# Designing a minibinder for a transcriptional activator ligand binding domain protein

The target is a transcriptional activator ligand binding domain protein.

Target sequence: MHTDRPETRTLTTQPTAVRRALLHSDELSSWLPRAFGDVAVFLYRQGIAPKGYPFARYHPHSDGRVHVEAGFPVADPITGDSTVVPSSLPGGHVVAAWHNGPADQLRHAYHAITTWLTDQDATPTGDAWEIYHDLPAHNPHHHRTEVVQPITLTAARV

Starting binder sequence: MRFDDDGDAISEEEFERRARRLLRDSRDTYGFSSEEAEEKYERFRRLFDRQSDDVDDPEAFEFGARLLFNIIMSGPEDDEWVLEEMRAYLRS

A model of the two together, with the target as the first chain:
Amino acid sequence: MHTDRPETRTLTTQPTAVRRALLHSDELSSWLPRAFGDVAVFLYRQGIAPKGYPFARYHPHSDGRVHVEAGFPVADPITGDSTVVPSSLPGGHVVAAWHNGPADQLRHAYHAITTWLTDQDATPTGDAWEIYHDLPAHNPHHHRTEVVQPITLTAARV
Amino acid sequence: MRFDDDGDAISEEEFERRARRLLRDSRDTYGFSSEEAEEKYERFRRLFDRQSDDVDDPEAFEFGARLLFNIIMSGPEDDEWVLEEMRAYLRS
């Protein structure tokens, strides 16, 4: 289990194609693979190859559930249907941490980011997202996931 | 695998041509070589043929596309996981 030191980068706004759901956390492991497949099939029908790895973004909900949007980055905004819809990931500064290990230990990457935010006096500007470089739950060799947290940097440090 | 001429239906040969194009276009995004793309296509054909008796013709395109997605995102050591994902899809 390894979480690399968090690092910053600057992103441009990224169009995405996603499915959305309001789920309890114990529903994610079955829902996510199906959702990624649904979005990929939608894109393939239209001759669109995804621009990157699958991702999920979580927006907390007050009743113990989470709003999740899951799908793929795309080069241009899509025209959606009743299930797969256009969305975007925000541009600007982010801090990111890699997790290379079991999926149930992903909290280590979130803790590394929280510690980094405190040490740098930086402020989160929105909900984080996870980018899956290996499909979860099935790869016995490693689970490479990048956690990305949008931020505002307090005063220039360079 | 059989397709009719209705709007979303295509011939098996056209579907295979689209699958090869998609694999080629995915190489830079996911960092696999042309040799790996050909291996993924061979896995696609093998696994599709293995499961095709369980799929009605009207569903064959979506089944094939979903199988291809799971193969693109995985390696040859993952074929049992791919088959289980496809069985779960067929049950839903």
């Amino acid at each position: 289990m390894h979480t690399d030191r968090p690092e910053t980068r600057t992103l441009t706004t990224q169009p995405t194609a996603v499915r959305r759901a309001l789920l309890h956390s114990d529903e994610l492991s079955s829902w996510l693979p199906r959702a990624f497949g649904d979005v990929a099939v939608f894109l393939y029908r239209q001759g669109i190859a995804p621009k990157g790895y699958p991702f999920a973004r979580y927006h907390p909900h007050s009743d113990g559930r989470v709003h999740v949007e899951a799908g793929f980055p795309v080069a241009d905004p899509i025209t959606g249907d009743s299930t797969v819809v256009p969305s975007s990931l925000p541009g600007g500064h982010v801090v990111a941490a890699w997790h290379n290990g079991p999926a149930d230990q992903l909290r280590h990457a979130y803790h590394a980011i929280t510690t980094w935010l405190t040490d740098q006096d930086a402020t989160p500007t929105g909900d984080a997202w996870e980018i899956y470089h290996d499909l979860p739950a099935h790869n016995p060799h490693h689970h490479r996931t990048e956690v990305v947290q949008p931020i505002t940097l307090t005063a220039a440090r360079v | 695998m059989r397709f009719d001429d209705d709007g979303d239906a295509i011939s098996e040969e056209e579907f295979e041509r689209r699958a090869r194009r998609l694999l080629r276009d995915s190489r830079d995004t996911y960092g696999f070589s042309s040799e790996e793309a050909e291996e993924k296509y061979e896995r696609f054909r093998r696994l599709f043929d293995r499961q095709s008796d369980d799929v009605d013709d009207p569903e064959a395109f979506e089944f094939g596309a979903r199988l291809l997605f799971n193969i693109i995102m995985s390696g040859p050591e993952d074929d049992e996981w791919v088959l289980e994902e496809m069985r779960a899809y067929l049950r839903s």

All structures and outcomes here are predictions from computation, and none has been measured in the laboratory.

## D8S

What does D8S do in a loop near the binder's N-terminus?

Prediction: The swap is expected to hurt. Neither aspartate nor serine keeps a steady contact with the target, so the contacts do not explain the loss. The starting design remains the incumbent, the best so far.

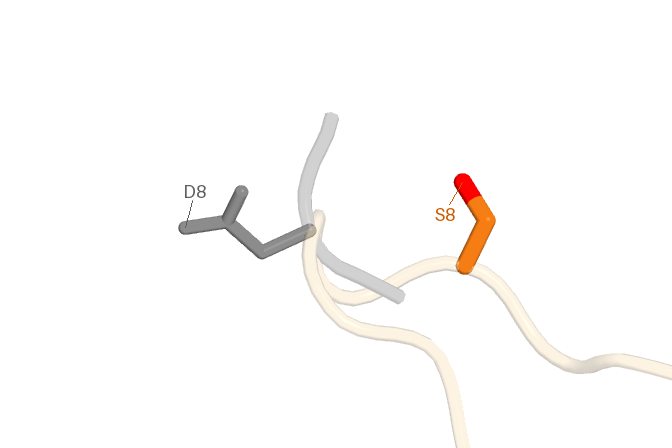
D8S with the old binder laid onto the new pose, the old side chain in gray and the new in orange; target residues, blue in these close-ups, are too distant to be drawn. These views use one predicted model apiece and draw its polar contacts as dashes; the discussion ignores those that don't recur across predictions.

## Y30W

How does the design fare with Y30W in the binder's first helix?

Prediction: The predicted effect is negative. Tyrosine lies against the target's G52 and Y53 and hydrogen-bonds to the G52 backbone. Tryptophan keeps these contacts and reaches P50 and F72, but the binder's F69 loses the target's Y44. The larger ring may disturb the fit around it, and the swap is dropped.

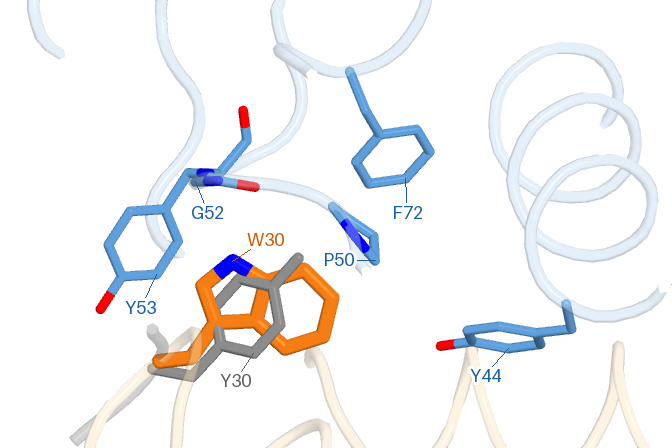
Y30W beside the target's Y44, P50, G52, Y53 and F72.

## E62K

What happens when E62K reverses a charge in the binder's third helix?

Prediction: This is expected to hurt badly, and the incumbent stands. Glutamate rests on the target's V41, close to the like-charged D38. Lysine removes that repulsion but only grazes V41 and R45. A positive charge may be unwelcome so near the target's R45.

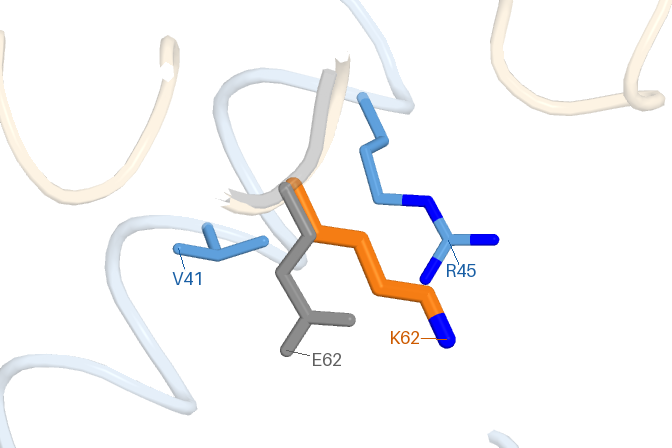
E62K with the target's V41 and R45.

## Y30F

What comes of Y30F, which removes a hydroxyl from the binder's first helix?

Prediction: The swap is expected to help. Phenylalanine gives up the hydrogen bond to the target's G52, stays against G52 and Y53, and adds P50. Elsewhere, the binder's R18 and A19 meet the target's Y44, and its D5 forms a salt bridge with R45. This patch seems to favor a moderately sized nonpolar group over a hydrogen-bond donor. The design becomes the incumbent.

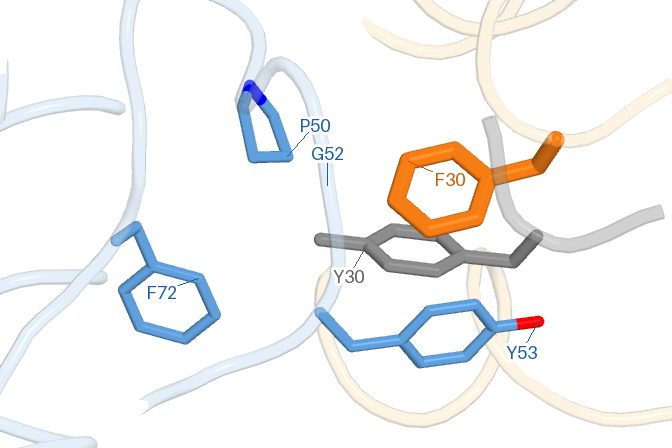
Y30F among the target's P50, G52, Y53 and F72.

## A65V, N70Y and Y89R

What follows from A65V and N70Y in the binder's third helix, with Y89R in its fourth?

Prediction: The design is expected to do about as well as the incumbent, which stays. Valine adds the target's A40 to alanine's contacts with V41 and Y44. Position 70 only brushes L135 before and after, while position 89 trades a faint touch on R34 for contact with P33. The binder's R66 loses its salt bridge to the target's D38, so gains and losses may cancel.

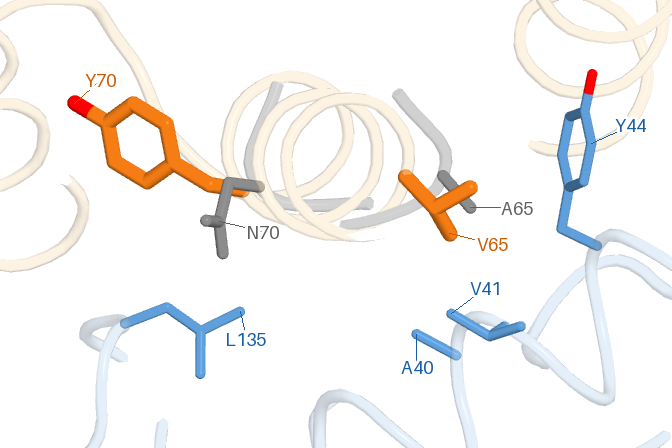
A65V and N70Y with the target's A40, V41, Y44 and L135.

## D25G, A65M and A88D

How do D25G, A65M and A88D act together in the binder's first, third and fourth helices?

Prediction: Their predicted effect is strongly negative, and they are dropped. Glycine loses aspartate's light touch on the target's A49 and K51, methionine meets V41 and Y44 as alanine did, and the new D88 just reaches R34. The pose shifts. Glycine could loosen the helix, or methionine could crowd the interface, but neither is tested alone.

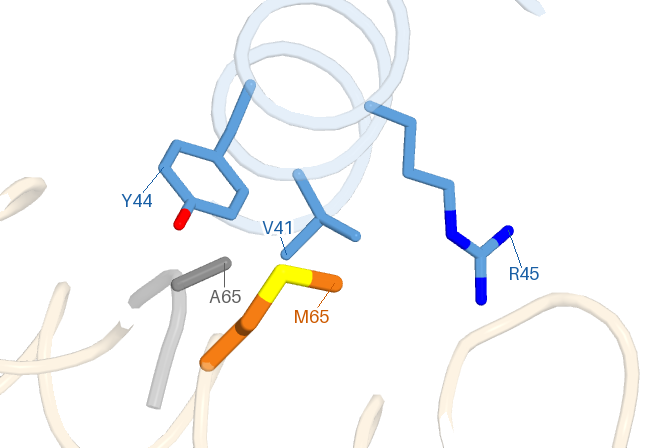
A65M next to the target's V41, Y44 and R45.

## D5H, S26W and N70Y

What results from D5H in the binder's N-terminal loop, S26W in its first helix and N70Y in its third?

Prediction: Together they are expected to help. Histidine gives up aspartate's salt bridge to the target's R45. Where serine only grazed A49 and P50, tryptophan settles against P50 and F72. Tyrosine replaces a faint contact with L135 by lying on P33 and G37 and hydrogen-bonding to the P33 backbone, and the pose shifts.

The new rings plausibly cover nonpolar surface that the smaller residues left open. No swap can take the credit alone, and N70Y made no such contacts in its earlier combination. All three join Y30F in the new incumbent.

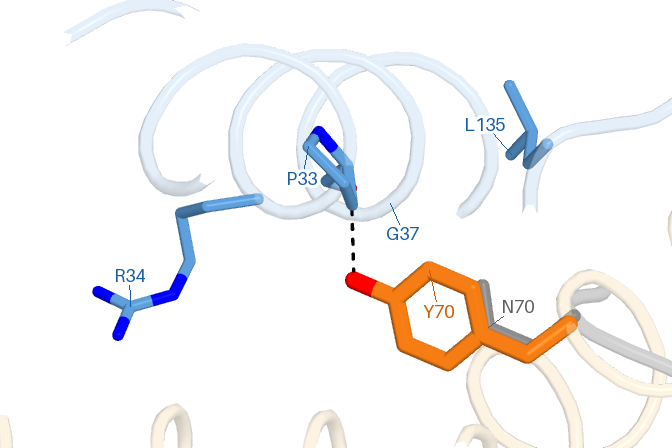
N70Y with the target's P33, R34, G37 and L135, the old binder laid onto the new pose.

## E62M, F69Q and E85N

Where do E62M and F69Q in the binder's third helix, plus E85N in its fourth, leave the design?

Prediction: They are expected to hurt severely, and the incumbent is kept. In the incumbent, E62 forms a salt bridge with the target's R45, E85 rests on P33, and F69 sits among F36, G37, A40, F72 and L135. The variant cannot be placed reliably on the target, so its contacts are unknown. Polar glutamine seems ill suited to that greasy pocket, though the other swaps may share the blame.

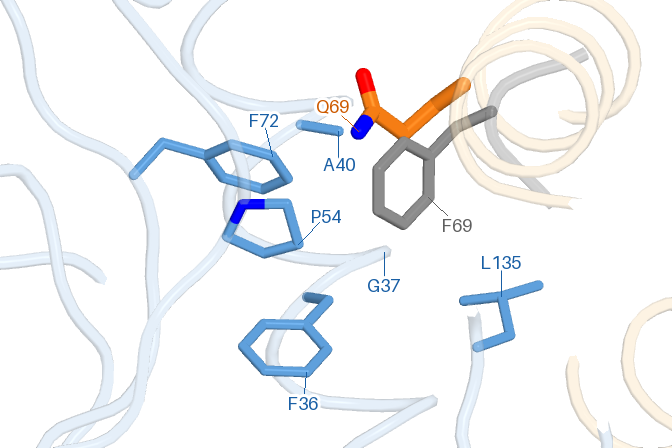
F69Q with the target's F36, G37, A40, P54, F72 and L135.

## R18E, F30T and E62Q

What is the effect of R18E and F30T in the binder's first helix, combined with E62Q in its third?

Prediction: The predicted effect is large and negative, so none is carried forward. Before the swaps, R18 skims the target's Y44, F30 covers G52 and Y53, and E62 pairs with R45. Afterward, no dependable binding arrangement emerges. Threonine offers less nonpolar surface and glutamine cannot form a salt bridge, but their effects cannot be separated from that of R18E.

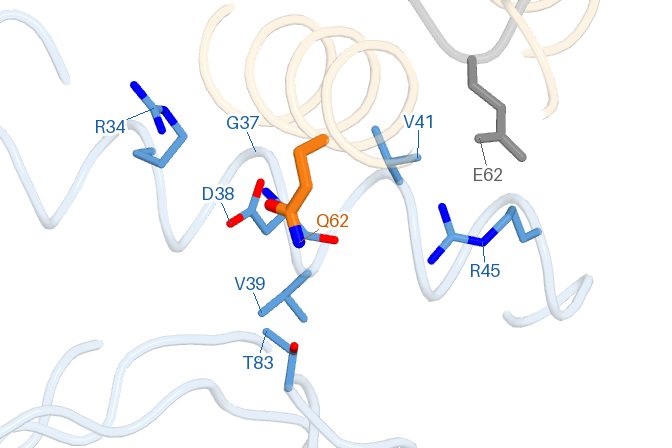
E62Q near the target's R34, G37, D38, V41 and R45, with the variant laid onto the earlier design's pose.

## Q51M, F69L and M73L

How does Q51M in the binder's second helix combine with F69L and M73L in its third?

Prediction: Little change is expected, and the incumbent holds. Position 51 has no steady target contact either way. L69 keeps the target's F36, A40 and F72 but loses G37 and L135. L73 keeps Y53, P54 and L135, including the backbone hydrogen bond to L135, but loses H133 and D134. Staying nonpolar may be enough in this combination.

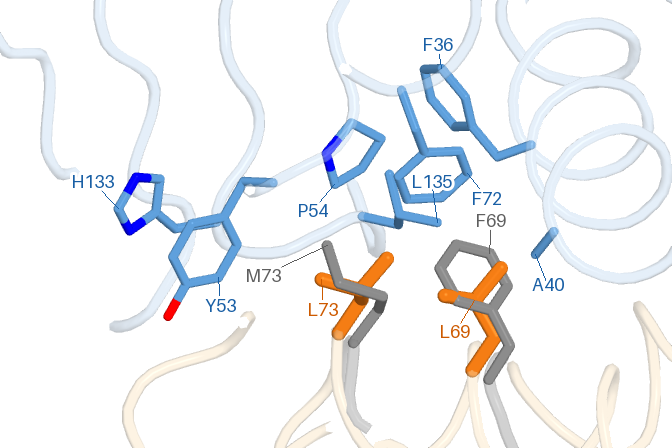
M73L and F69L with the target's F36, A40, Y53, P54, F72, H133 and L135.

## R66H

What does R66H do in the binder's third helix?

Prediction: It is expected to hurt and is not kept. Arginine lies along the target's G37, D38 and V41 and forms a salt bridge with D38, despite the like-charged R34 nearby. Histidine keeps G37 and V41 and hydrogen-bonds to D38. A shorter, mostly neutral side chain is probably a poorer partner for that acid.

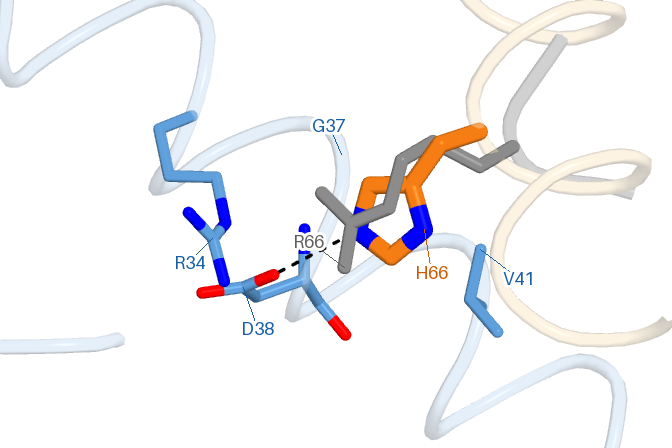
R66H with the target's R34, G37, D38 and V41.

## F30L

How does the design respond to F30L in the binder's first helix?

Prediction: The predicted effect is roughly neutral, so F30 stays. Leucine still covers the target's G52 and Y53, although the backbone hydrogen bond to Y53 goes and the binder's W81 loses the target's H138. An aromatic ring appears to be optional here.

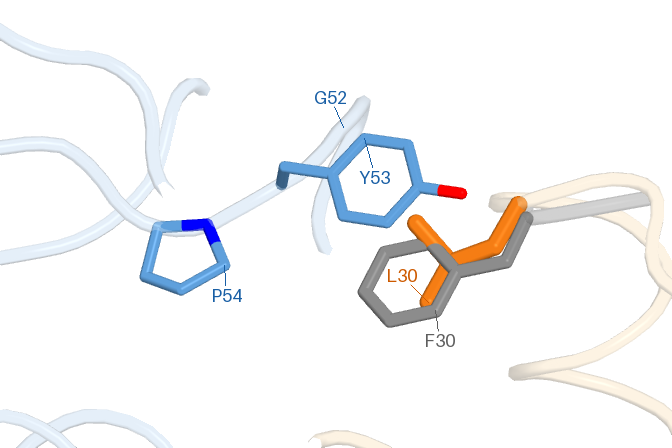
F30L against the target's G52, Y53 and P54.

## R66H, M73L and E85Q

What happens with R66H and M73L in the binder's third helix and E85Q in its fourth?

Prediction: The set is expected to hurt greatly and is discarded. H66 again replaces the salt bridge to the target's D38 with hydrogen bonds, L73 loses H133 and D134, and Q85 rests on P33 as glutamate did. R66H alone costs less, which suggests that one or both of the other swaps add to the damage.

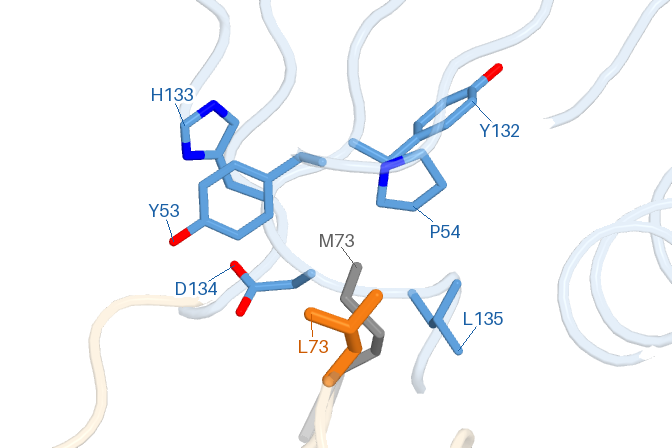
M73L with the target's Y53, P54, Y132, H133, D134 and L135.

## W26A, F30L and R66M

What comes of W26A and F30L in the binder's first helix, together with R66M in its third?

Prediction: The predicted effect is sharply negative, leaving the incumbent in place. Alanine loses tryptophan's hold on the target's P50 and F72, while L30 still covers G52 and Y53. Methionine keeps G37 and V41 but has no charge to pair with D38. Since F30L alone changes little, the missing ring, the missing salt bridge or both are the likelier causes.

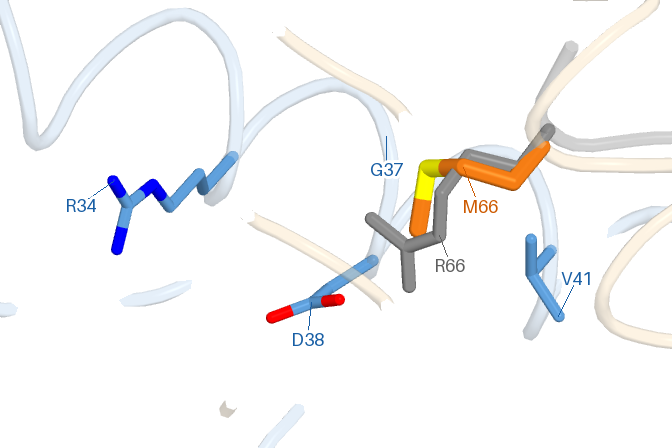
R66M with the target's R34, G37, D38 and V41.

## F69L

How does F69L fare by itself in the binder's third helix?

Prediction: The swap is expected to hurt, so F69 is retained. Leucine touches the target's F36, A40 and F72 but no longer G37 or L135, and the binder's Y70 also loses G37. Leucine may fill the pocket less fully than phenylalanine. Its earlier neutral result suggests that Q51M or M73L compensated, though the contacts do not show how.

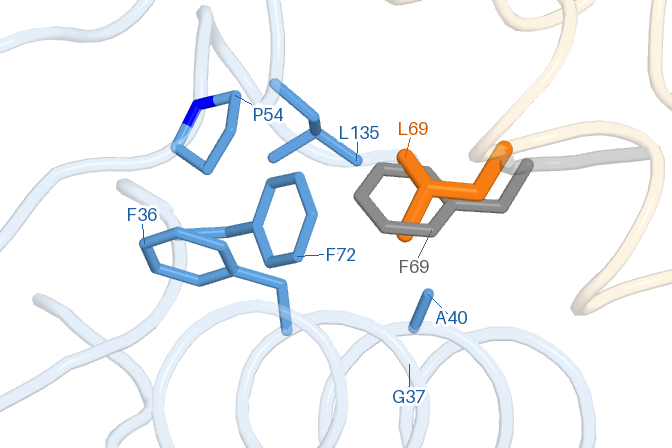
F69L among the target's F36, G37, A40, P54, F72 and L135.

## W81D

What follows from W81D in the binder's fourth helix?

Prediction: It is expected to hurt a great deal and is dropped. Tryptophan spans the target's P33, L135, P136 and H138, whereas aspartate makes no lasting contact. The binder's S74 and D78 also lose the target's P136. A small charged group probably cannot replace a broad ring on this largely nonpolar surface.

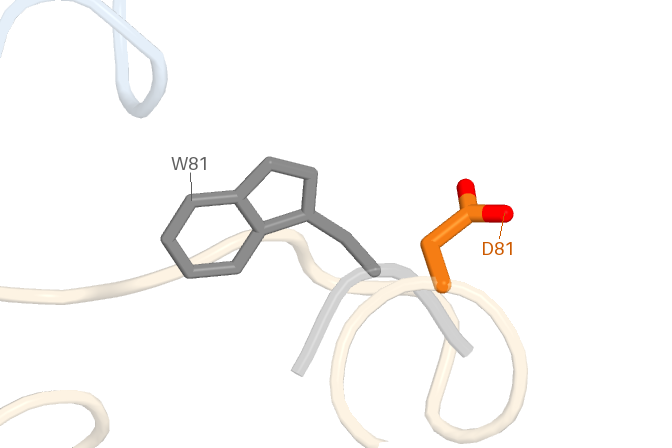
W81D with the old binder laid onto the new pose and no target residue near enough to be drawn.

## E85V

What does E85V do in the binder's fourth helix?

Prediction: The predicted effect is strongly negative, and the incumbent stays. Glutamate rests on the target's P33, but valine makes no steady contact. The pose shifts, with the binder's E62 no longer lying against R45 and its M73 losing H133 and D134. Valine's shorter reach and weaker preference for helices may both matter.

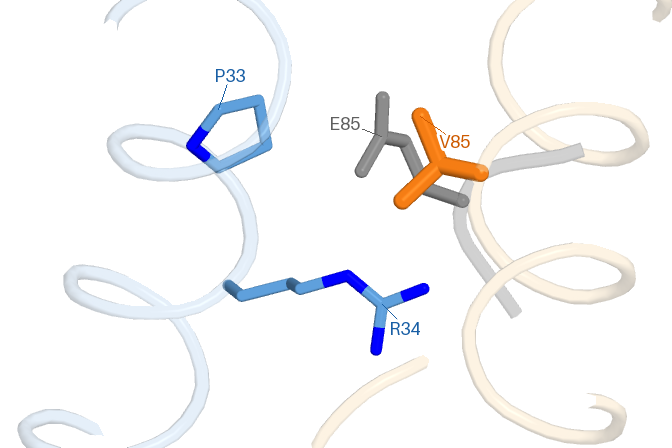
E85V with the target's P33 and R34.

## The resulting design and what the target favors

The best design carries D5H, S26W, Y30F and N70Y. It is predicted to be far better than the start, and its interface is modelled with confidence.

Final binder sequence: MRFDHDGDAISEEEFERRARRLLRDWRDTFGFSSEEAEEKYERFRRLFDRQSDDVDDPEAFEFGARLLFYIIMSGPEDDEWVLEEMRAYLRS

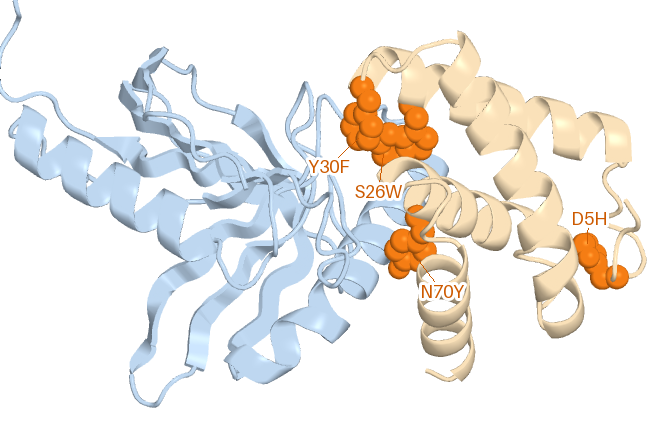
The whole final complex, with the target in pale blue, the binder in pale orange and side chains that differ from the start as orange spheres.

The predictions favor broad nonpolar coverage. The clearest cases are the binder's F69, in the pocket around the target's F36, A40 and F72, and its W81, across P33, L135, P136 and H138. Binder position 30, over the target's G52 and Y53, takes phenylalanine or leucine, with phenylalanine preferred to tyrosine and tryptophan. The binder's W26 on P50 and F72, Y70 on P33 and G37, and M73 on Y53, P54 and L135 extend this coverage, although swaps at these positions are tested only in combination.

Along the target's helix, the predictions favor complementary charges: the binder's R66 opposite D38 and its E62 opposite R45. They also favor keeping the binder's E85 against the target's P33.

They argue against lysine at binder position 62, histidine at 66, leucine at 69 as a lone swap, aspartate at 81 and valine at 85. Extra contacts do not guarantee a predicted gain, as Y30W shows, and even a swap away from the interface, such as D8S, can carry a predicted cost.